A phenylalanine on a target helix offers its ring to the binder, beside a stretch of loops rich in aromatic and small residues. The target is a MEDS domain-containing protein from Planococcus, and the binder is a 68-residue minibinder. Every structure and effect described here is predicted, and none is measured.

Target sequence: MNKGMLQLFKERQGVRVLYAYDEIQKYIEHVAAYAKHGIEAGDHIVLIENPRLSPKIYSELESQLTKEQMECIHFVKSFDFYFSNGNYHPPAIQAYFEKMLQPFIEERATYRAWVHVEWASGDFPMHLIEDFEKVLDVSVKNYQFPLICAYDDKLLEDPIRDMLLKKHPYILGEDDIIASDLYTTAES

Starting binder: MKLSDILSKEKIKNMLKVMETFPGFSASEIEAIRNELSIKESARIALKHFSRMLLTDEEIEKLEKVVQ

Co-folded model of the target and the binder:
């Protein structure tokens, strides 16, 4: 995590970053660094993750953080998040997400989020992913917090990848955050 | 051996809810899970569709052994 990334998240409210990972170990290192830097900046961390990766991320963070710092991390099981209404329904997922944020908003606490975006099968409709990204964009605009949306790069077909690049102003690369060349609207 | 010996009843119920409400699941896949028709077929369905978001590493290992 370089100083440019730290400064961006510290200075900017409502930053949405796309992360298409291709190696699990790198993924764990990046999410752990994001959480650690956020906690050091005084933020709570909301982390949506599956049951295979969450123990590995927790173990990585426990090796770097005190017990008190670990209390700033709020894990949410992916299945509970994506199927909070009993089905994959983006408006209901948005409502669930915003309900989780209410305690931080009421306390005037700062927070940031890491959302591992996943789906159940390879035939998952692209419009559901697009609708999900739309509702997350609304939430970030309304509540002004840093958000990383992480995707397994091996599962991203070109149309989905192009859509994601158009919807995120920034991309997390290997060691850098860079601007997305396909993002066309955020500046106005 | 039944799927309920490996996965909790709650997880199986959640799997069925997703399979019944989303496109991409055949009627035969739904019946295999709902009626416990074959542990091997149930395990294959669980591994194929639910490994990413629902299953732990231990559950995946047990299901893979069943499929073999």
């Amino acid at each position: 995590m370089n100083k440019g990334m730290l400064q961006l998240f510290k200075e900017r409210q409502g930053v949405r970053v796309l992360y298409a990972y291709d190696e699990i170990q790198k993924y764990i290192e990046h999410v752990a660094a994001y959480a650690k830097h956020g906690i050091e900046a005084g933020d709570h961390i909301v982390l949506i993750e599956n049951p295979r990766l969450s123990p590995k991320i927790y173990s990585e963070l426990e090796s770097q953080l005190t017990k008190e710092q670990m209390e700033c991390i709020h894990f949410v099981k992916s299945f509970d998040f994506y199927f909070s209404n009993g089905n994959y329904h983006p408006p209901a997922i948005q409502a669930y997400f915003e309900k989780m944020l209410q305690p931080f908003i009421e306390e005037r606490a700062t927070y940031r989020a890491w959302v591992h975006v996943e789906w159940a099968s390879g035939d998952f409709p692209m419009h559901l992913i697009e609708d999900f990204e739309k509702v997350l964009d609304v939430s970030v605009k309304n509540y002004q917090f840093p958000l990383i949306c992480a995707y397994d790069d091996k599962l991203l077909e070109d149309p989905i990848r192009d859509m994601l690049l158009k919807k995120h102003p920034y991309i997390l690369g290997e060691d850098d955050i860079i601007a997305s060349d396909l993002y066309t609207t955020a500046e106005s | 051996m039944k799927l309920s010996d490996i996965l909790s009843k709650e997880k199986i119920k959640n799997m069925l809810k997703v399979m019944e409400t989303f496109p991409g699941f055949s009627a035969s896949e739904i019946e295999a899970i709902r009626n416990e028709l074959s542990i091997k077929e149930s395990a294959r369905i669980a591994l194929k569709h639910f490994s990413r978001m629902l299953l732990t590493d231990e559950e995946i290992e047990k299901l893979e052994k069943v499929v073999q």

That ring is target Phe79, which binder Asn14, Val18 and Leu54 initially touch. Each mutant is built on and compared with the parent sequence, the best design so far.

Problem: Binder Asn14 lies in helix 1. What does Asn14Gln do?

Solution: Computed binding is essentially unchanged, and the parent sequence stays. The longer amide rests against target Phe79 as the shorter one does.

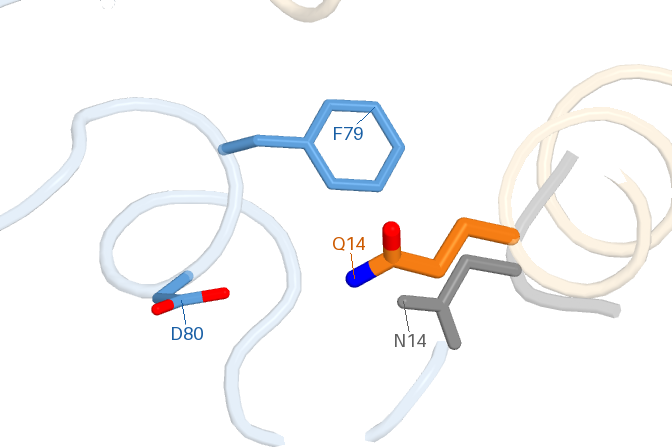
Asn14Gln near Phe79 and Asp80, with the old side chain gray, the new one orange and target residues blue. The close-ups each come from a single predicted structure, whose polar contacts are dashed; the text goes by what most predictions agree on, which may be fewer bonds.

Problem: How does Arg52Trp/Leu54Tyr/Asp57Trp, in binder helices 3 and 4, fare?

Solution: It underperforms in silico. In the parent sequence, binder Arg52 hydrogen-bonds to target Asn50 and Trp119, Leu54 touches target Phe79, and Asp57 forms a salt bridge with target Lys56. The bulky rings may not fit, but the mutant cannot be placed reliably, so the cause is uncertain.

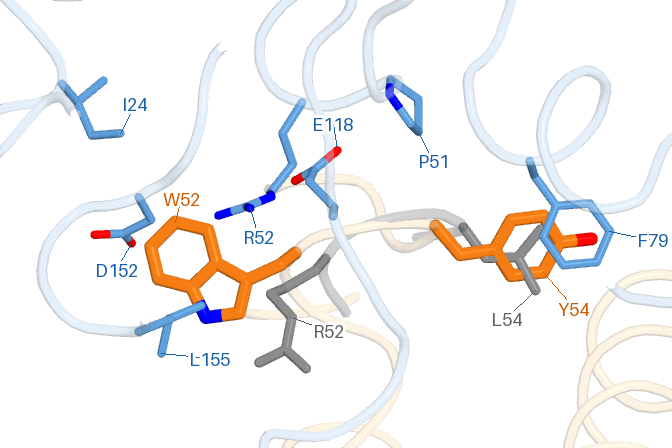
Arg52Trp and Leu54Tyr, with target Pro51, Arg52, Phe79 and Leu155.

Problem: What follows from binder Arg52Ala alone?

Solution: Predicted affinity holds level, and the replacement is not kept. Alanine retains the backbone hydrogen bond to target Asn50 but loses target Trp119 and Leu155, while binder Phe22 and Thr56 gain target Leu128 and Pro51, respectively. The arginine side chain seems dispensable here.

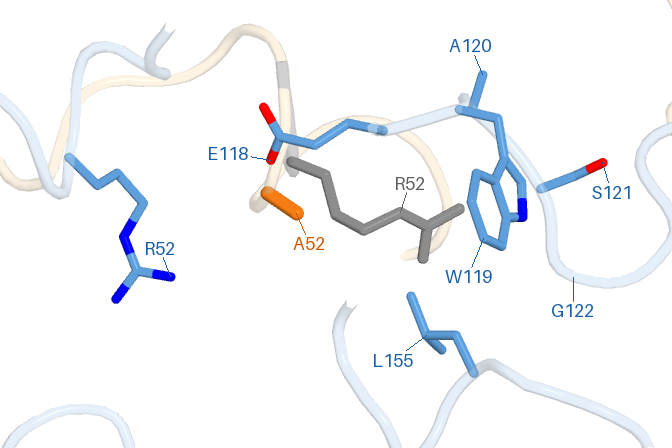
Arg52Ala, with target Glu118, Trp119 and Leu155.

Problem: How does Lys17Ile, in binder helix 1, compare?

Solution: It is expected to enhance affinity and joins the parent sequence. Lysine lies against target Gly86, which isoleucine only grazes, while binder Phe25 and Phe50 pick up target Ser121 and Ala120. Removing a charge near the aromatic patch may let the binder settle better.

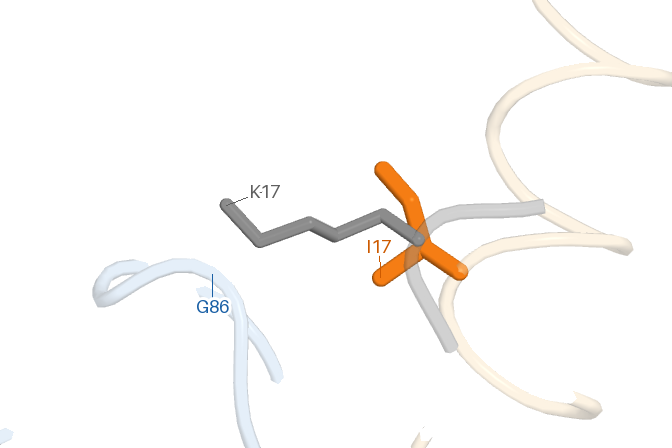
Lys17Ile, with target Gly86.

Problem: With Ile17 in place, what does binder Asn14Gln do?

Solution: Computed binding goes up, and Gln14 is carried forward. It still touches target Phe79, but binder Ile17 now reaches target Phe83, and binder Met53 leaves Phe79. This previously neutral replacement apparently depends on its neighbour one helical turn away.

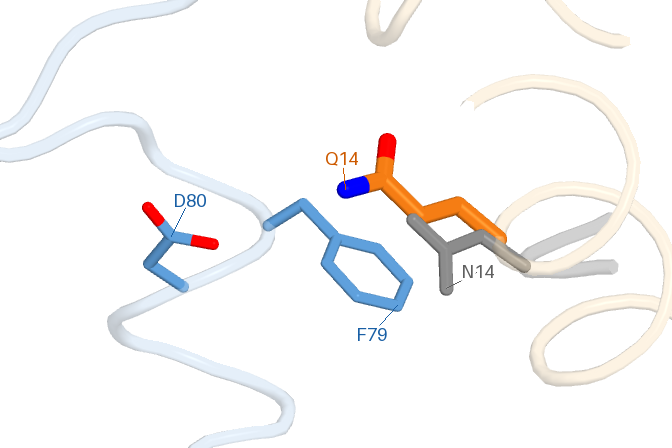
Asn14Gln, with target Phe79 and Asp80.

Problem: What is the effect of binder Ile17Arg?

Solution: The mutant is far less likely to bind, by the model. Isoleucine covers target Phe79 and Phe83, whereas arginine finds no stable partner, and binder Gln14 and Thr21 lose those rings too. Since lysine also trails isoleucine, this position probably prefers a hydrophobic side chain to a long cation.

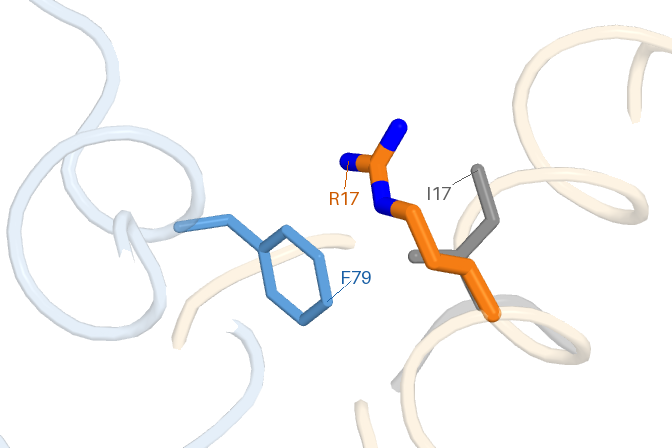
Ile17Arg near target Phe79, with the old binder laid onto the new pose.

Problem: Binder His49 sits in helix 3. What does His49Ala bring?

Solution: It is predicted to weaken binding. Histidine hydrogen-bonds to target Ser121, while alanine only brushes that loop. Binder Ile17 and Thr21 also lose their aromatic contacts, so the cost may extend beyond the missing bond.

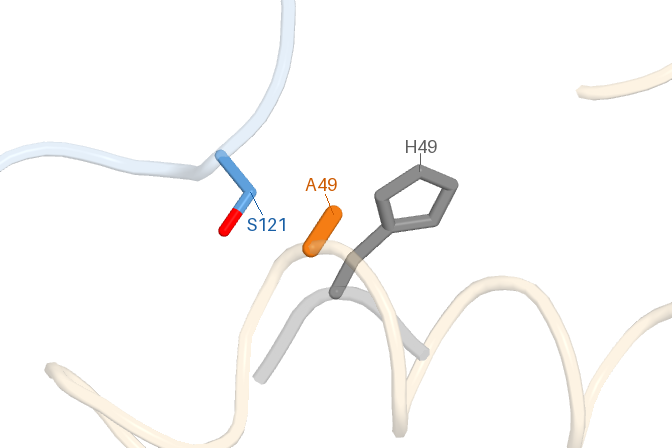
His49Ala, with target Ser121.

Problem: How does Leu54Phe, in the same binder helix, perform?

Solution: Computed binding goes down. Both side chains lie against target Phe79, so the contacts do not explain the drop. A rigid ring may simply fit less well than leucine.

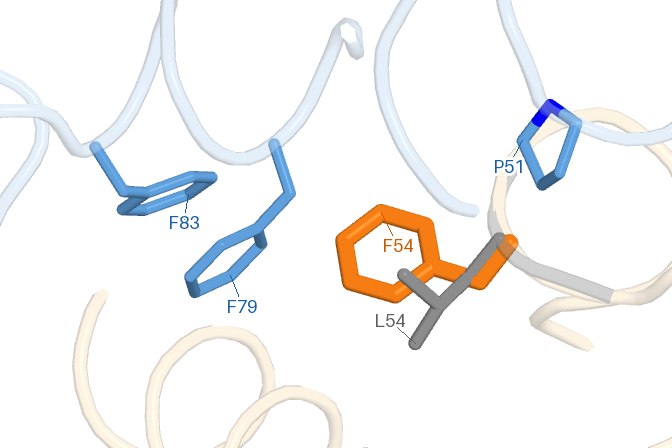
Leu54Phe, with target Pro51, Phe79 and Phe83.

Problem: What about Phe25Ile/His49Met/Leu54Phe, spanning a binder loop and helix 3?

Solution: This combination is expected to reduce affinity. Binder position 25 loses target Ala120, Met49 lacks the hydrogen bond to target Ser121, and Phe54 stays on target Phe79. Leu54Phe is unfavorable alone, so the share of the other replacements is unclear.

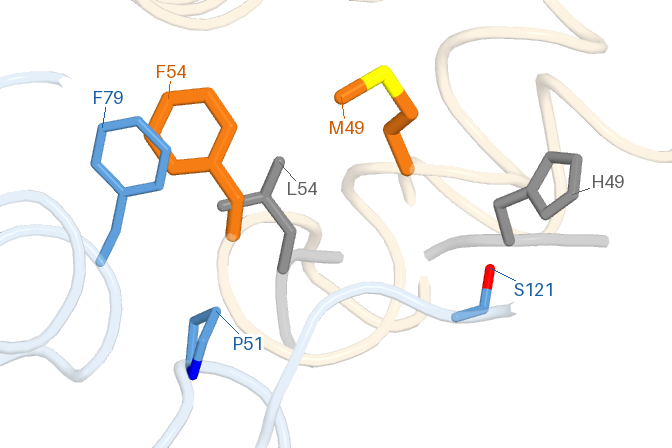
Leu54Phe and His49Met, with target Pro51, Phe79 and Ser121.

Problem: What does Lys11Met/Thr21Ile/Met53Asn do in binder helices 1 and 3?

Solution: It underperforms severely in silico, with no dependable bound arrangement. In the parent sequence, Lys11 grazes target Pro51, Thr21 touches target Phe83, and Met53 lies against target Trp119 and Ala120. A short polar amide plausibly cannot replace methionine's hydrophobic packing, though that replacement is not tested alone.

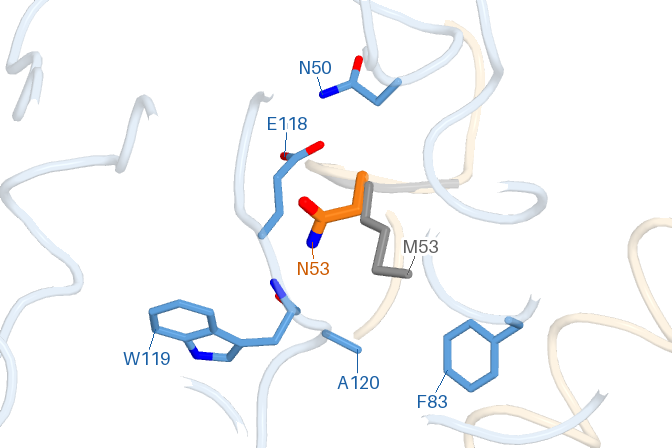
Met53Asn laid onto the earlier design's pose, with target Phe83, Glu118, Trp119 and Ala120.

Problem: Met15Ile/Phe22Gly/Arg34Lys alters binder helix 1, the following loop and helix 2. What results?

Solution: The mutant outperforms the parent sequence in silico and takes its place. Positions 15 and 34 have no lasting target contact before or after. Gly22 gives up the ring's contacts with target Phe83, Tyr88, Phe124 and Leu128, but binder Pro23 takes over Phe124 and Leu128, and Thr21 shifts from target Phe83 to Asn87. Glycine's flexibility may let the loop reseat, although no single replacement can be credited.

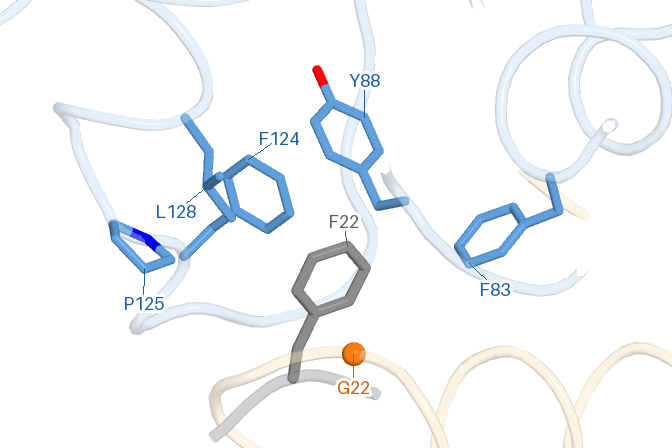
Phe22Gly, with target Phe83, Tyr88, Phe124, Pro125 and Leu128.

Problem: What happens with Gly22Met in that binder loop?

Solution: Predicted binding stays about the same, so Gly22 remains. Methionine reaches target Phe83, Tyr88 and Phe124, while binder Pro23 loses target Phe124 and Leu128. The neighbours seem to offer alternative ways of covering the same hydrophobic patch.

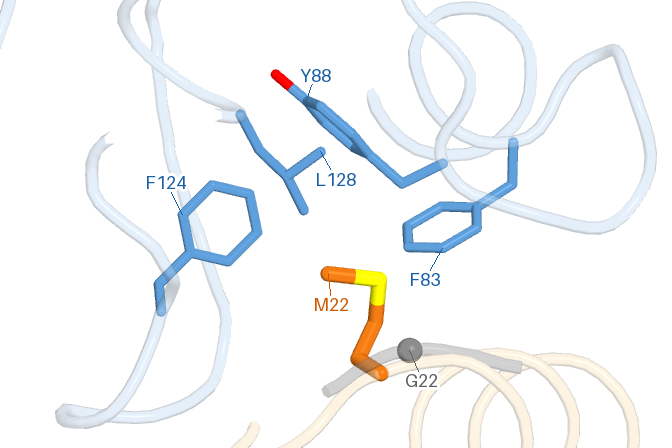
Gly22Met, with target Phe83, Tyr88, Phe124 and Leu128.

Problem: How does Phe25Ile/Phe50Val/Arg52Val, in that loop and helix 3, compare?

Solution: Computed binding goes down sharply. Both binder phenylalanines touch target Ala120, and their smaller successors make no stable contact. Val52 meets target Glu118 but lacks arginine's backbone hydrogen bond to target Asn50 and its salt bridge, in this parent sequence, with target Asp152. The earlier tolerance of Arg52Ala suggests that the lost rings matter, though β-branched valines may also destabilize the helix.

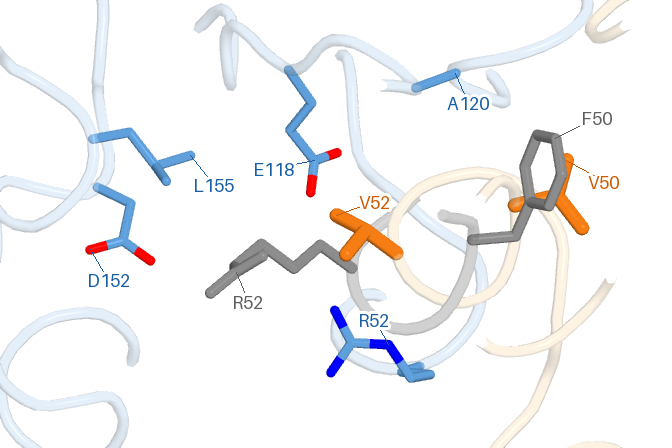
Arg52Val and Phe50Val, with target Glu118, Ala120, Asp152 and Leu155.

Problem: What comes of Pro23Phe/Gly24Gln/Leu55Glu, all in binder loops?

Solution: The model predicts much weaker binding. Pro23 makes a backbone hydrogen bond to target Ser121 and nestles against Phe124, Pro125 and Leu128, whereas Phe23 merely skims target Asn87. Binder position 24 remains peripheral, and Glu55 gains a salt bridge with target Lys77. Proline and glycine probably support a loop shape whose loss this new bridge cannot offset.

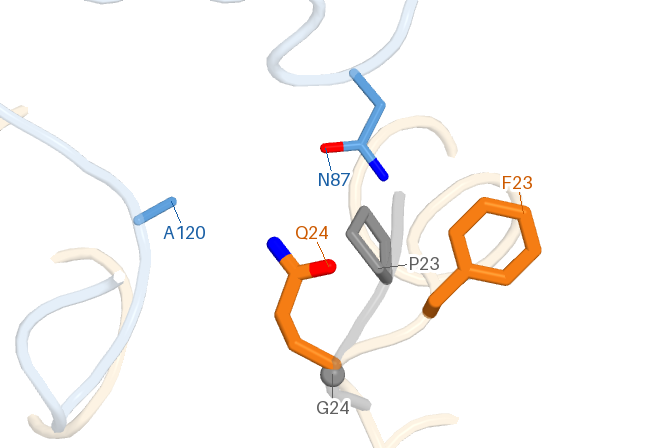
Pro23Phe and Gly24Gln near target Asn87 and Ala120, with the old binder laid onto the new pose.

Problem: What does His49Leu/Arg52Ile/Met53Arg do in binder helix 3?

Solution: By the model, binding becomes far less likely, and no reliable complex emerges. In the parent sequence, His49 now only brushes the target, Arg52 bonds to target Asn50 and Asp152, and Met53 sits among target Ser78, Tyr82, Phe83, Glu118 and Trp119. Burying a charge in that largely aromatic pocket is a plausible cause, but it is not isolated.

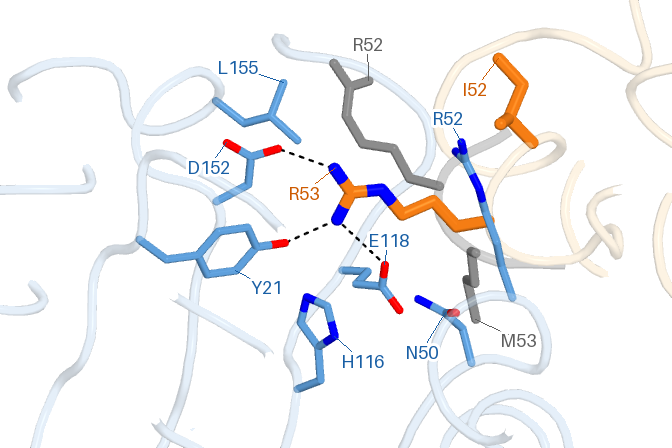
Met53Arg and Arg52Ile, with target Asn50, Glu118, Asp152 and Leu155.

The best design of the series carries Asn14Gln/Met15Ile/Lys17Ile/Phe22Gly/Arg34Lys and far outperforms the starting binder in silico.

Final binder: MKLSDILSKEKIKQILIVMETGPGFSASEIEAIKNELSIKESARIALKHFSRMLLTDEEIEKLEKVVQ

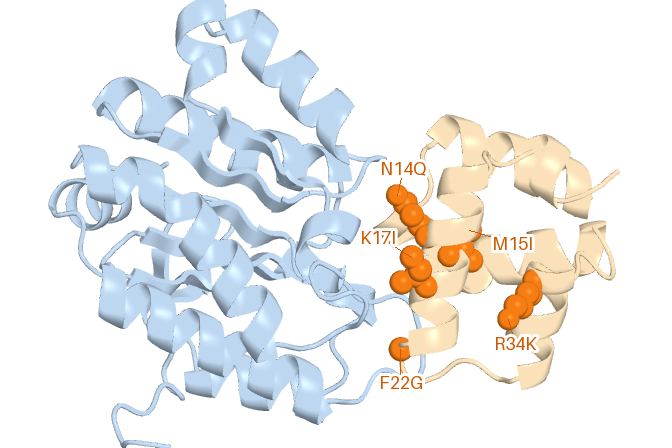
The final complex, with the target pale blue, the binder pale orange and side chains that differ from the start as orange spheres.

The predictions favor a binder that covers target Phe79 with Gln14 and the aliphatic Ile17, Val18 and Leu54, and places Met53 among target Tyr82, Phe83 and Trp119. They favor Pro23 against target Phe124 and Leu128, with glycine at 22, although methionine there does about as well by a different arrangement. Binder Phe25 and Phe50 supply rings beside target Ala120, and histidine is preferred to alanine at 49. Binder Asp57 and Arg52 pair with target Lys56 and Asp152, though the arginine side chain is dispensable in the starting design.

The predictions disfavor a positive charge at binder position 17 and phenylalanine at 54. Less certainly, since the evidence comes from combined replacements, they also disfavor polar or charged residues at 53, smaller side chains at 25 and 50, and replacing the Pro23 and Gly24 pair.